A nanobody against bacterial 3-ketoacyl-ACP reductase

The surface that this nanobody covered on bacterial 3-ketoacyl-ACP reductase comprised two helical stretches, a loop and neighbouring strand residues. It offered nonpolar side chains, charged groups and exposed backbone. Nothing was measured in the laboratory: all structures and effects on binding were computed.

The target sequence was: MGDNYFKNKKVVIIGASGNLGQAYTQAFFQAGAHLFLLGRNMNKLAAFSEDIASNIPICSIDITNETSIKVAVSEVQKWSDNIDIVINATGFDVRKSLLSHSEEEINQTMTINLIGAILVSKHFLPLLKNQKGATIVHSGGFADGRLAFPYYSVDVASRAGLFSFIESMNRELKQEKKKMHLTYFCPNAADTPSEKPYHPVWREMGISISSTNQVIQALLKGIKSRKRVILMGQGTKIFTTLNLLSPAIADYLLLRRYGRILKKYFG

The starting nanobody was: QLQLVESGGGLVQAGGSMRLSCAASGFTLNYWMGWHRQAPGKQRELVAKIRGGVIKYDDSVKGRFTISRDNTKNTVYLQMNSLKVEDTAVYYCAAAGYRNLKRFDYWGQGTQVTVSS

Co-folded model of the target and the binder:
């Protein structure tokens, strides 16, 4: 990897005070990027930005509120009228049986993971450089529509919708002869404080837990390579193909291997 | 637009207290907001600044001055206690823009603080 690829790149990070958002911020800063940090809690953002450097621009954003997004875009425009990279590190994860979900949880999951990401794309795309490698990165889920685990139904629905939105938008951008793209980033189970309660679940399932540094390196490499889909887990193209050909066999294999474990922790 | 209007200055005896206010409009929560002062014949110097929950003071005023912020009124305050004659200066409210965060780009008109012995 060239040491200078991200040097002087203008990078906006949404959800910058969250666990992965802080790690991304530090990695891009160390790579020489110029940063604008966005998040819901100004006190947490201000304190975190001081840990990195005293003069990093910050602004509040609530991605569930289109007016808030418009204000944040206006503030970013005062900093730069052309940006290279937007990282959306926001997400909301609730995993339980469908019948145990409240309506509020369902709405919040869809609003944060899908609608919010769409609105971020809508309002930040005009600021993005019309240049190869310029991108908006959205966080996908570990289990998405390709690996639709039981007890993940609402979460998977939001992430599958996000993936489809990104595919459609990338075709629309190409049709409009635009050079930028949207990126779907699906990190592995990560070694972060927010994921730590789920580590026993991942270990029991035989799923690798990635270090924060491994997540960061996958993201940086994927952006440099201009990938539209960045997958850290071993993709199960074979499982996806099997599911298309024989859903009954795929059901059996997935449930035999993971069903009891997922029911134990999320059922 | 960001606009800064100071108030609260005046004459005070040494050892006294005074509170300066800066009415700010626009995106004050996102900006470094602060107070500078300029004594007669001296360069303008930073007194205190605030952004979010982060506060920084010049060493000459630590323990005596307190900067605070009321986000509902978009107002930044400087509470000055144990005032000394050498605190006599014009006090300016200022904000740093995004293009050069090391410099304050937006300034108020200033308010005179005079500390008599």
């Amino acid at each position: 990897m060239g040491d200078n690829y991200f040097k002087n790149k203008k990078v906006v990070i949404i959800g910058a005070s969250g666990n992965l958002g802080q790690a991304y911020t530090q990695a891009f800063f160390q790579a020489g990027a110029h940063l604008f940090l966005l998040g819901r809690n100004m006190n947490k953002l201000a304190a975190f930005s001081e840990d990195i450097a005293s003069n990093i621009p910050i602004c509040s954003i609530d991605i569930t509120n289109e007016t808030s997004i418009k204000v944040a875009v206006s503030e970013v425009q005062k900093w730069s009228d052309n940006i290279d990279i937007v990282i959306n590190a926001t997400g909301f994860d609730v995993r339980k049986s469908l019948l145990s979900h409240s309506e509020e949880e369902i709405n919040q999951t869809m609003t944060i993971n899908l609608i919010g990401a769409i609105l971020v794309s809508k309002h930040f795309l005009p600021l993005l450089k019309n240049q190869k490698g310029a991108t908006i990165v959205h966080s996908g889920g570990f289990a998405d529509g390709r690996l639709a685990f039981p007890y993940y139904s609402v979460d998977v629905a939001s992430r599958a919708g996000l993936f489809s939105f990104i595919e459609s938008m990338n075709r629309e951008l190409k049709q409009e002869k635009k050079k930028m793209h949207l990126t779907y980033f699906c990190p592995n189970a990560a070694d972060t404080p927010s994921e730590k309660p789920y580590h026993p679940v991942w270990r029991e399932m035989g799923i690798s837990i990635s270090s924060t540094n491994q997540v960061i390196q996958a993201l940086l490499k994927g952006i440099k390579s201009r990938k539209r889909v960045i997958l850290m887990g071993q993709g199960t193209k074979i499982f996806t193909t099997l599911n298309l050909l024989s859903p009954a066999i795929a059901d059996y294999l997935l449930l035999r291997r993971y069903g009891r474990i997922l029911k134990k922790y999320f059922g | 637009q960001l606009q800064l209007v100071e108030s609260g200055g005046g004459l005070v005896q040494a050892g006294g207290s005074m509170r300066l206010s800066c009415a700010a409009s626009g995106f004050t929560l996102n900006y470094w907001m602060g107070w500078h002062r300029q004594a007669p014949g001296k360069q303008r110097e930073l007194v205190a600044k605030i952004r979010g929950g982060v506060i920084k003071y010049d060493d000459s005023v630590k323990g005596r001055f307190t900067i605070s912020r009321d986000n509902t009124k978009n107002t930044v305050y400087l509470q000055m206690n144990s005032l000394k004659v050498e605190d006599t200066a014009v006090y300016y409210c200022a904000a740093a823009g995004y293009r050069n965060l090391k410099r304050f780009d937006y300034w108020g008109q200033g308010t005179q603080v005079t500390v008599s012995s």

Residues were numbered sequentially along each chain, without an antibody numbering scheme. In the nanobody's first binding loop, CDR1, L29 lay against target M42, N30 against I58 and C59, and W32 reached E50 and S54. In CDR2, R51, V54 and K56 met the target between A46 and I58. In CDR3, Y98 nestled among target F36, P57, E75, K78 and W79, with binder R99 and L101 making contacts nearby. Each candidate was made from the working design, the best so far, and compared with it. All mutations were in the binder.

The first candidate combined L29W and N30W in CDR1 with R51H in CDR2 and was predicted to bind more loosely. R51 had hydrogen-bonded to target S49 and the I56 backbone while resting on I58. The variant could not be placed reliably. Histidine's shorter reach or the bulk of the tryptophans may have been responsible, but their effects could not be separated.

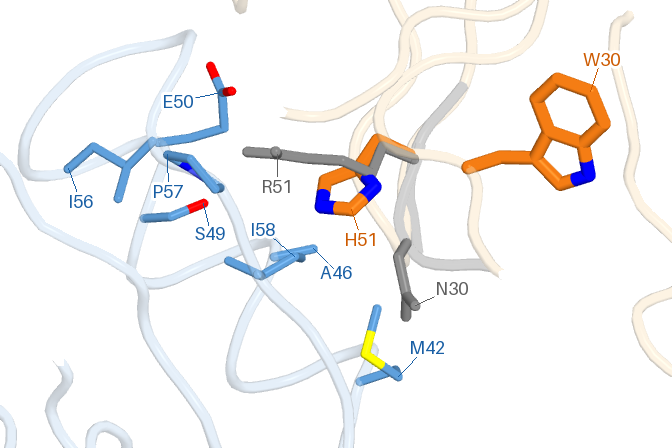
R51H and N30W are overlaid on the earlier pose near target M42, S49, I56 and I58, with old side chains gray, new ones orange and target residues blue. The close-ups each come from a single predicted structure, whose polar contacts are dashed; the discussion ignores those that don't recur across predictions.

Relative to the working design, V54A made the modelled interaction weaker. This CDR2 valine had packed against the target helix at A46 and E50. No dependable pose emerged, but alanine was plausibly too small to fill the same space.

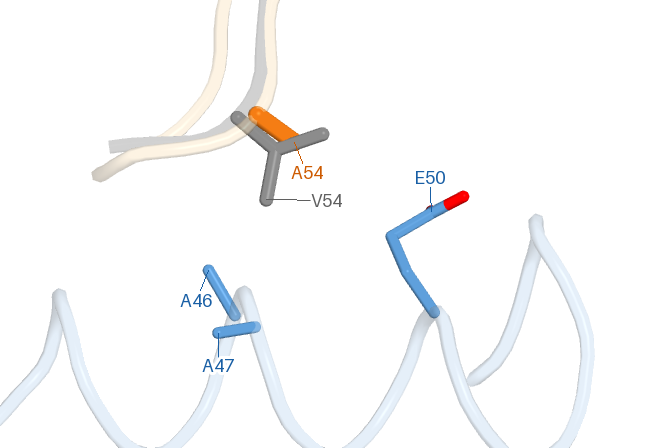
V54A is superimposed on the earlier pose beside target A46, A47 and E50.

If V54K was made instead, the working design remained the better predicted binder. Lysine could in principle have paired with target E50, yet its placement was uncertain. Both replacements suggested that the helix suited valine's compact, branched shape.

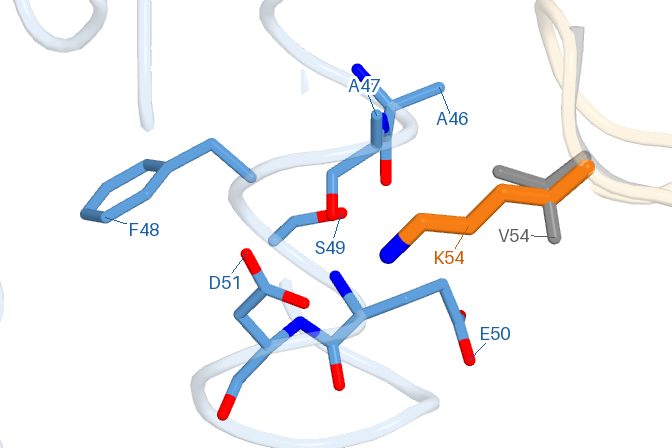
V54K is laid onto the earlier pose near target A46, E50 and D51.

Once R51K was introduced, the nanobody became a weaker binder in the prediction, with no settled pose. The positive charge was preserved, so bridging target S49 and the I56 backbone probably depended on arginine's longer reach and broad guanidinium group.

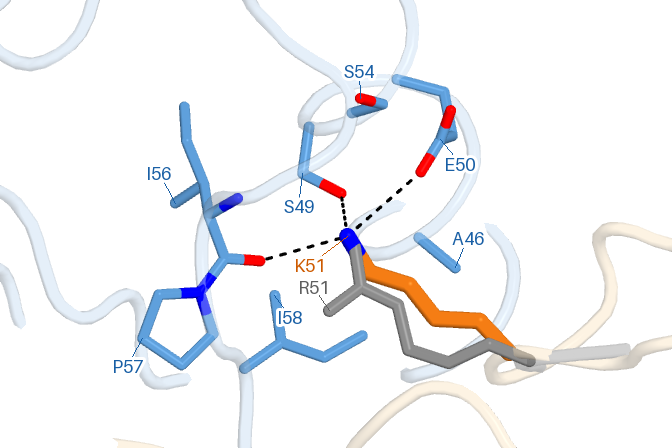
R51K is shown with target S49, I56 and I58.

With L101E in CDR3, the binder was expected to hold the target less firmly. Leucine had lain across target loop residues N55, I56 and P57. Glutamate may have sacrificed that packing, although the complex was too uncertain to show it.

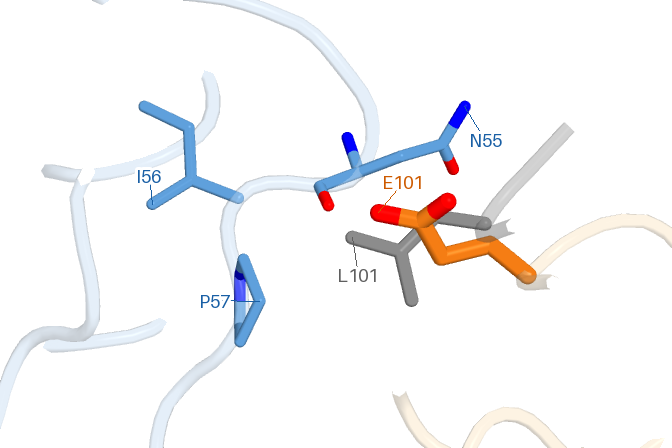
L101E is shown beside target N55, I56 and P57.

Under N30T, the computed affinity moved downward. Asparagine had rested on target I58 and C59, whereas threonine's contacts could not be assigned. A side chain branching so near the backbone may have fitted poorly.

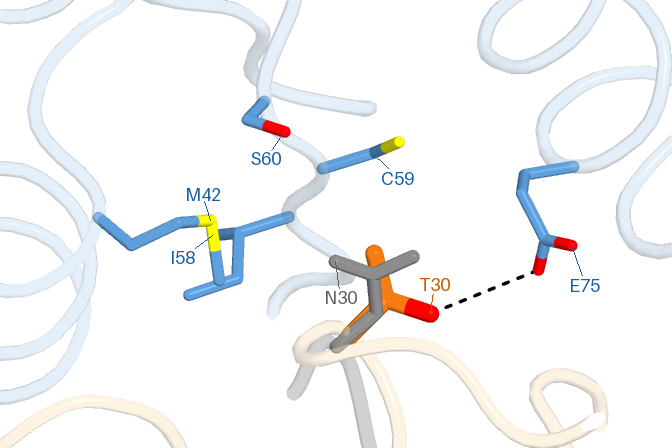
N30T is shown near target M42, I58 and C59.

The candidate carrying N30G was predicted to bind far more tightly and became the working design. Glycine gave up the packing on target I58 and C59 and only grazed M42 and I58, but binder T28 gained contact with target E75. Removing the side chain probably let CDR1 settle better, through relief of crowding or greater backbone freedom. A residue could thus touch the target and still be a liability.

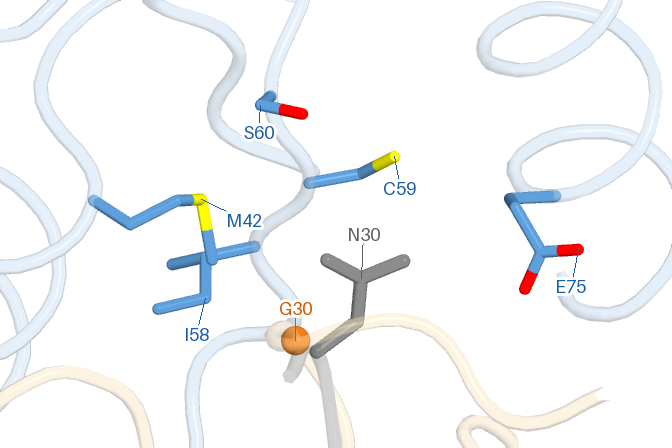
N30G is shown with target M42, I58, C59 and E75.

Relative to that design, G52A in CDR2 with R99K and L101Q in CDR3 made the predicted interaction stronger, and all three were carried forward. Alanine packed against target M42, which glycine had merely brushed. Lysine kept the contact with target W79 but lost arginine's hydrogen bond to the K78 backbone. Glutamine stayed against target N55, trading leucine's wider packing for a hydrogen bond to the N55 backbone, a natural partner for an amide. No single mutation could be credited.

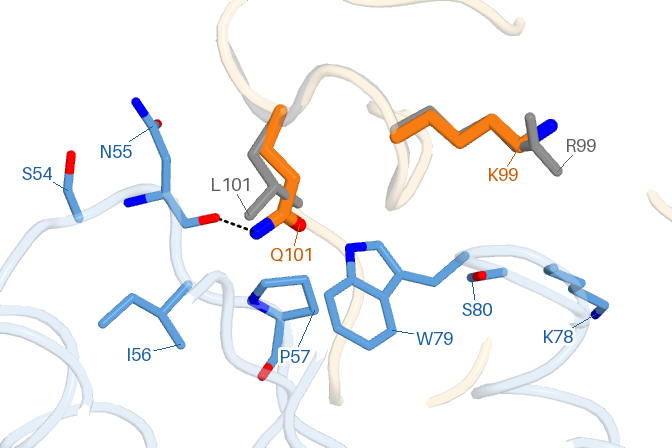
L101Q and R99K are shown near target N55, I56, K78 and W79.

When G30F was tried, the working design was by far the better predicted binder. No reliable pose was found with an aromatic ring where glycine had skimmed target M42 and I58, consistent with a shortage of room.

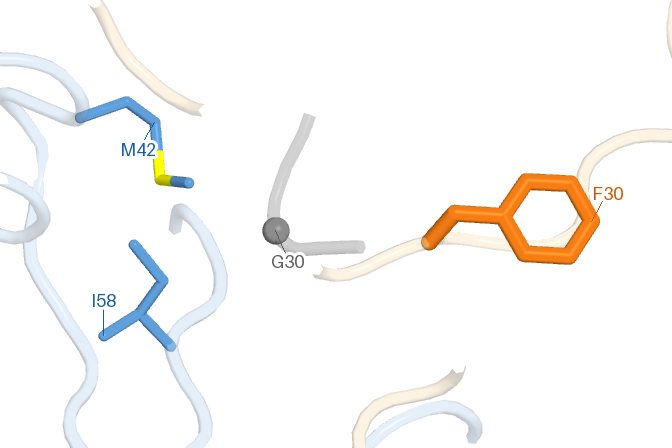
G30F is overlaid on the earlier pose beside target M42 and I58.

Once W32K, R51V and G53N were introduced together, the nanobody became a much weaker modelled binder, of uncertain orientation. All three original residues had made hydrogen bonds: W32 to the target S54 backbone, R51 to target S49 and I56, and G53 through its own backbone to target N43. Valine's side chain could not replace arginine's bonds, but any of the mutations might have contributed.

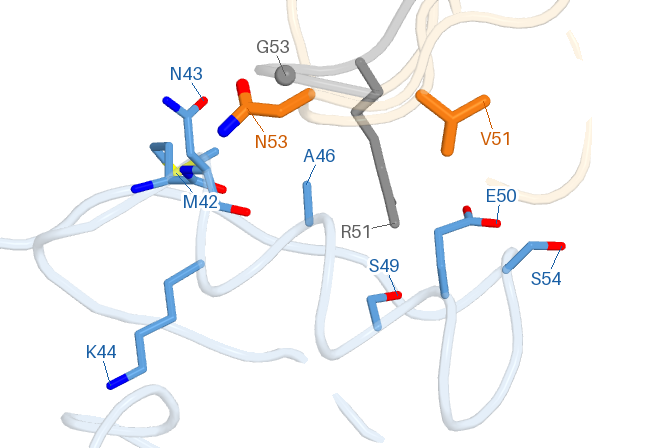
R51V and G53N are laid onto the earlier pose near target N43, A46 and S49.

With R51F, G53Y and K99W, the binder was predicted to hold the target far less firmly. Aromatic residues replaced the hydrogen-bonding arginine, the glycine beside target N43 and the lysine on target W79. Lost polar contacts and crowding were both plausible causes, and no trustworthy structure distinguished them.

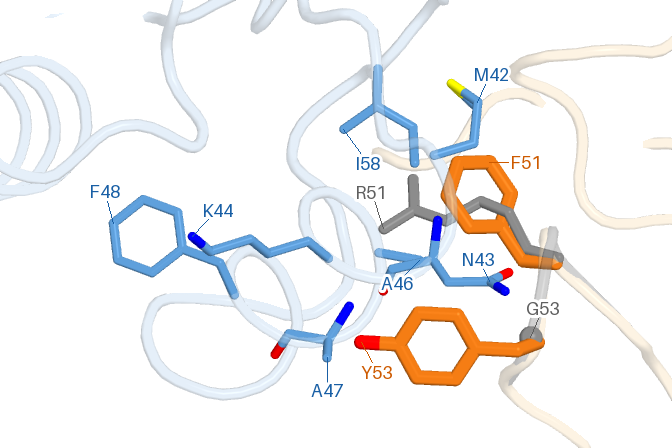
R51F and G53Y are superimposed on the earlier pose near target N43, A46 and I58.

Under G30S, the predicted affinity fell. Unlike glycine, serine hydrogen-bonded to the target I58 backbone and packed against C59. However, binder T28 lost target E75, L29 lost target M42, and Q101 lost its bond to the target N55 backbone. Even a small side chain apparently bought local contact at the expense of the wider fit.

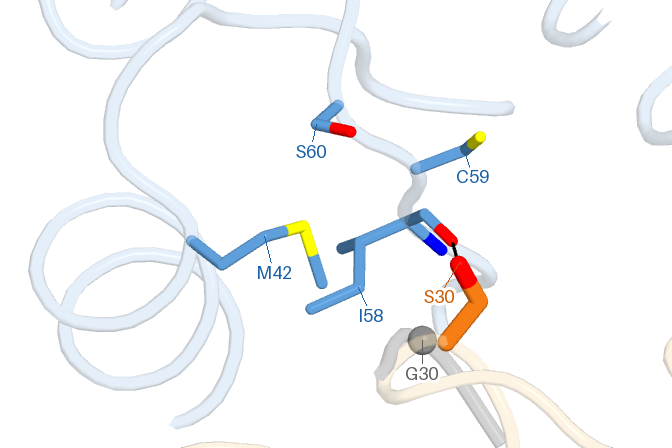
G30S is shown with target M42, I58 and C59.

The Q101E candidate was computed to bind about as well as the working design, so glutamine stayed. Glutamate still lay against target N55 and made a hydrogen bond to it, now through its own backbone. Position 101 therefore tolerated a negative charge here. The earlier L101E comparison had involved a different reference residue and background.

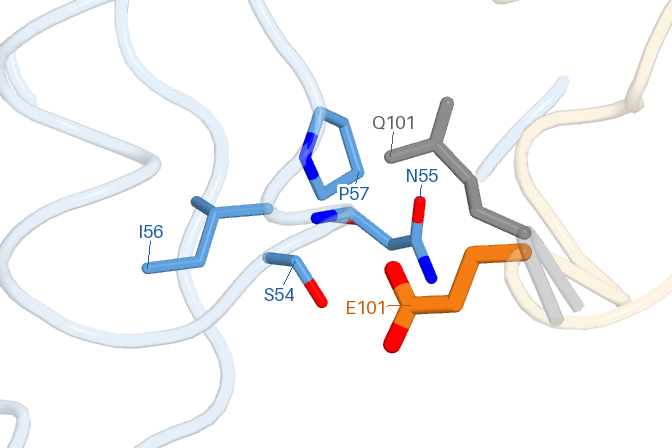
Q101E is shown beside target N55, I56 and P57.

Relative to the working design, Y31F in CDR1 weakened the predicted interaction. Tyrosine had hydrogen-bonded to target E75 and K78, while phenylalanine scarcely reached either. Since only the hydroxyl was removed, those bonds were the likely source of the difference.

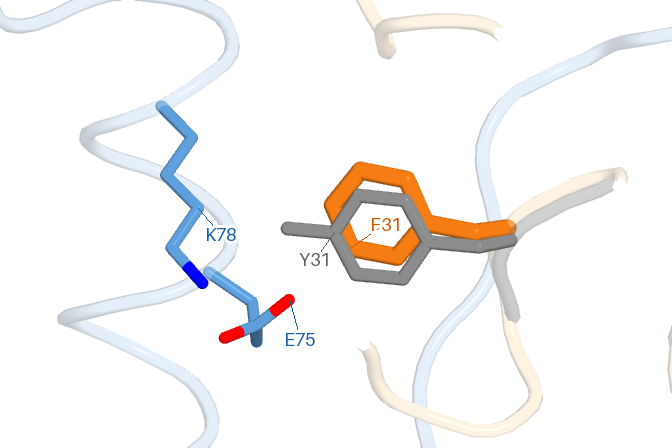
Y31F is shown with target E75 and K78.

When L29D was made in CDR1, the working design was outperformed in predicted binding, and the mutation was kept. Aspartate packed against target M42, as leucine had, so the contacts did not explain the gain.

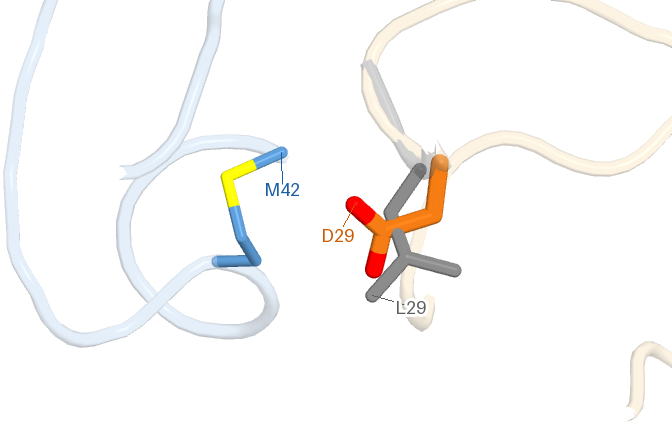
L29D is shown beside target M42.

Once K56Y was introduced in CDR2, the nanobody was expected to be a weaker binder. Lysine had formed a salt bridge with target E50, and the uncharged tyrosine found no lasting contact. Binder R51 picked up a salt bridge to E50, which apparently did not compensate.

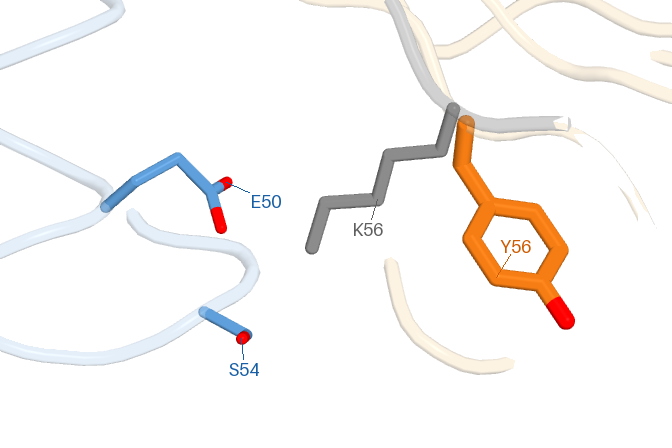
K56Y is shown near target E50 and S54.

With G30S, K99E and Q101L, the modelled binder held the target much less firmly. Serine again engaged target I58 and C59, and binder T28 again lost target E75. Glutamate gave up lysine's contact with target W79, while leucine packed along the target loop without glutamine's bonds to the N55 and I56 backbone. Binder Y31 gained a hydrogen bond to target K78. The loss exceeded that of G30S alone, suggesting an added cost from one or both CDR3 mutations.

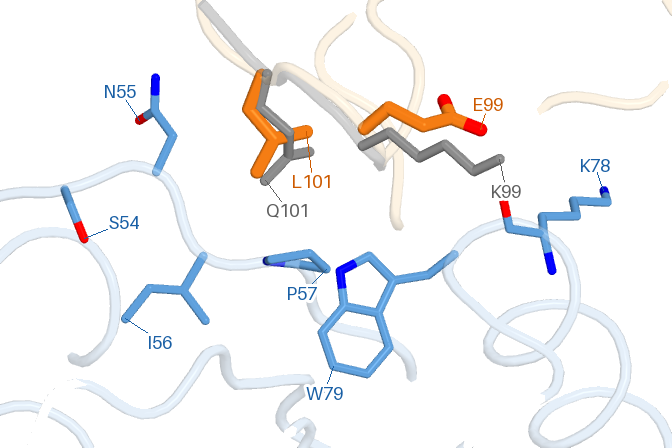
Q101L and K99E are shown with target N55, I56, P57 and W79.

The best design overall carried L29D, N30G, G52A, R99K and L101Q. It had a confidently modelled interface and was predicted to bind far better than the start.

Its sequence was: QLQLVESGGGLVQAGGSMRLSCAASGFTDGYWMGWHRQAPGKQRELVAKIRAGVIKYDDSVKGRFTISRDNTKNTVYLQMNSLKVEDTAVYYCAAAGYKNQKRFDYWGQGTQVTVSS

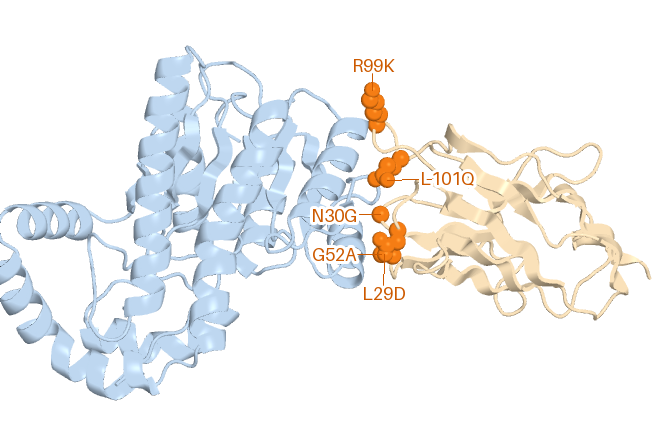
The final complex is shown with the target pale blue, the binder pale orange and side chains that differ from the start as orange spheres.

Against this target, the predictions favored glycine at binder position 30, and every alternative tried there fared worse. They favored arginine at 51 for target S49 and I56, valine at 54 against A46 and E50, lysine at 56 opposite E50, and a tyrosine hydroxyl at 31 for E75. Aspartate was preferred to leucine at 29 for unclear reasons, and glutamine or glutamate served at 101 beside target N55. Support for binder W32, A52, G53 and K99 came only from combined mutations, and the broadly packed Y98 was never varied. The changes to avoid, on these predictions, were adding a side chain at 30, disturbing the valine packing at 54, and removing the polar groups that matched the target at 31, 51 and 56.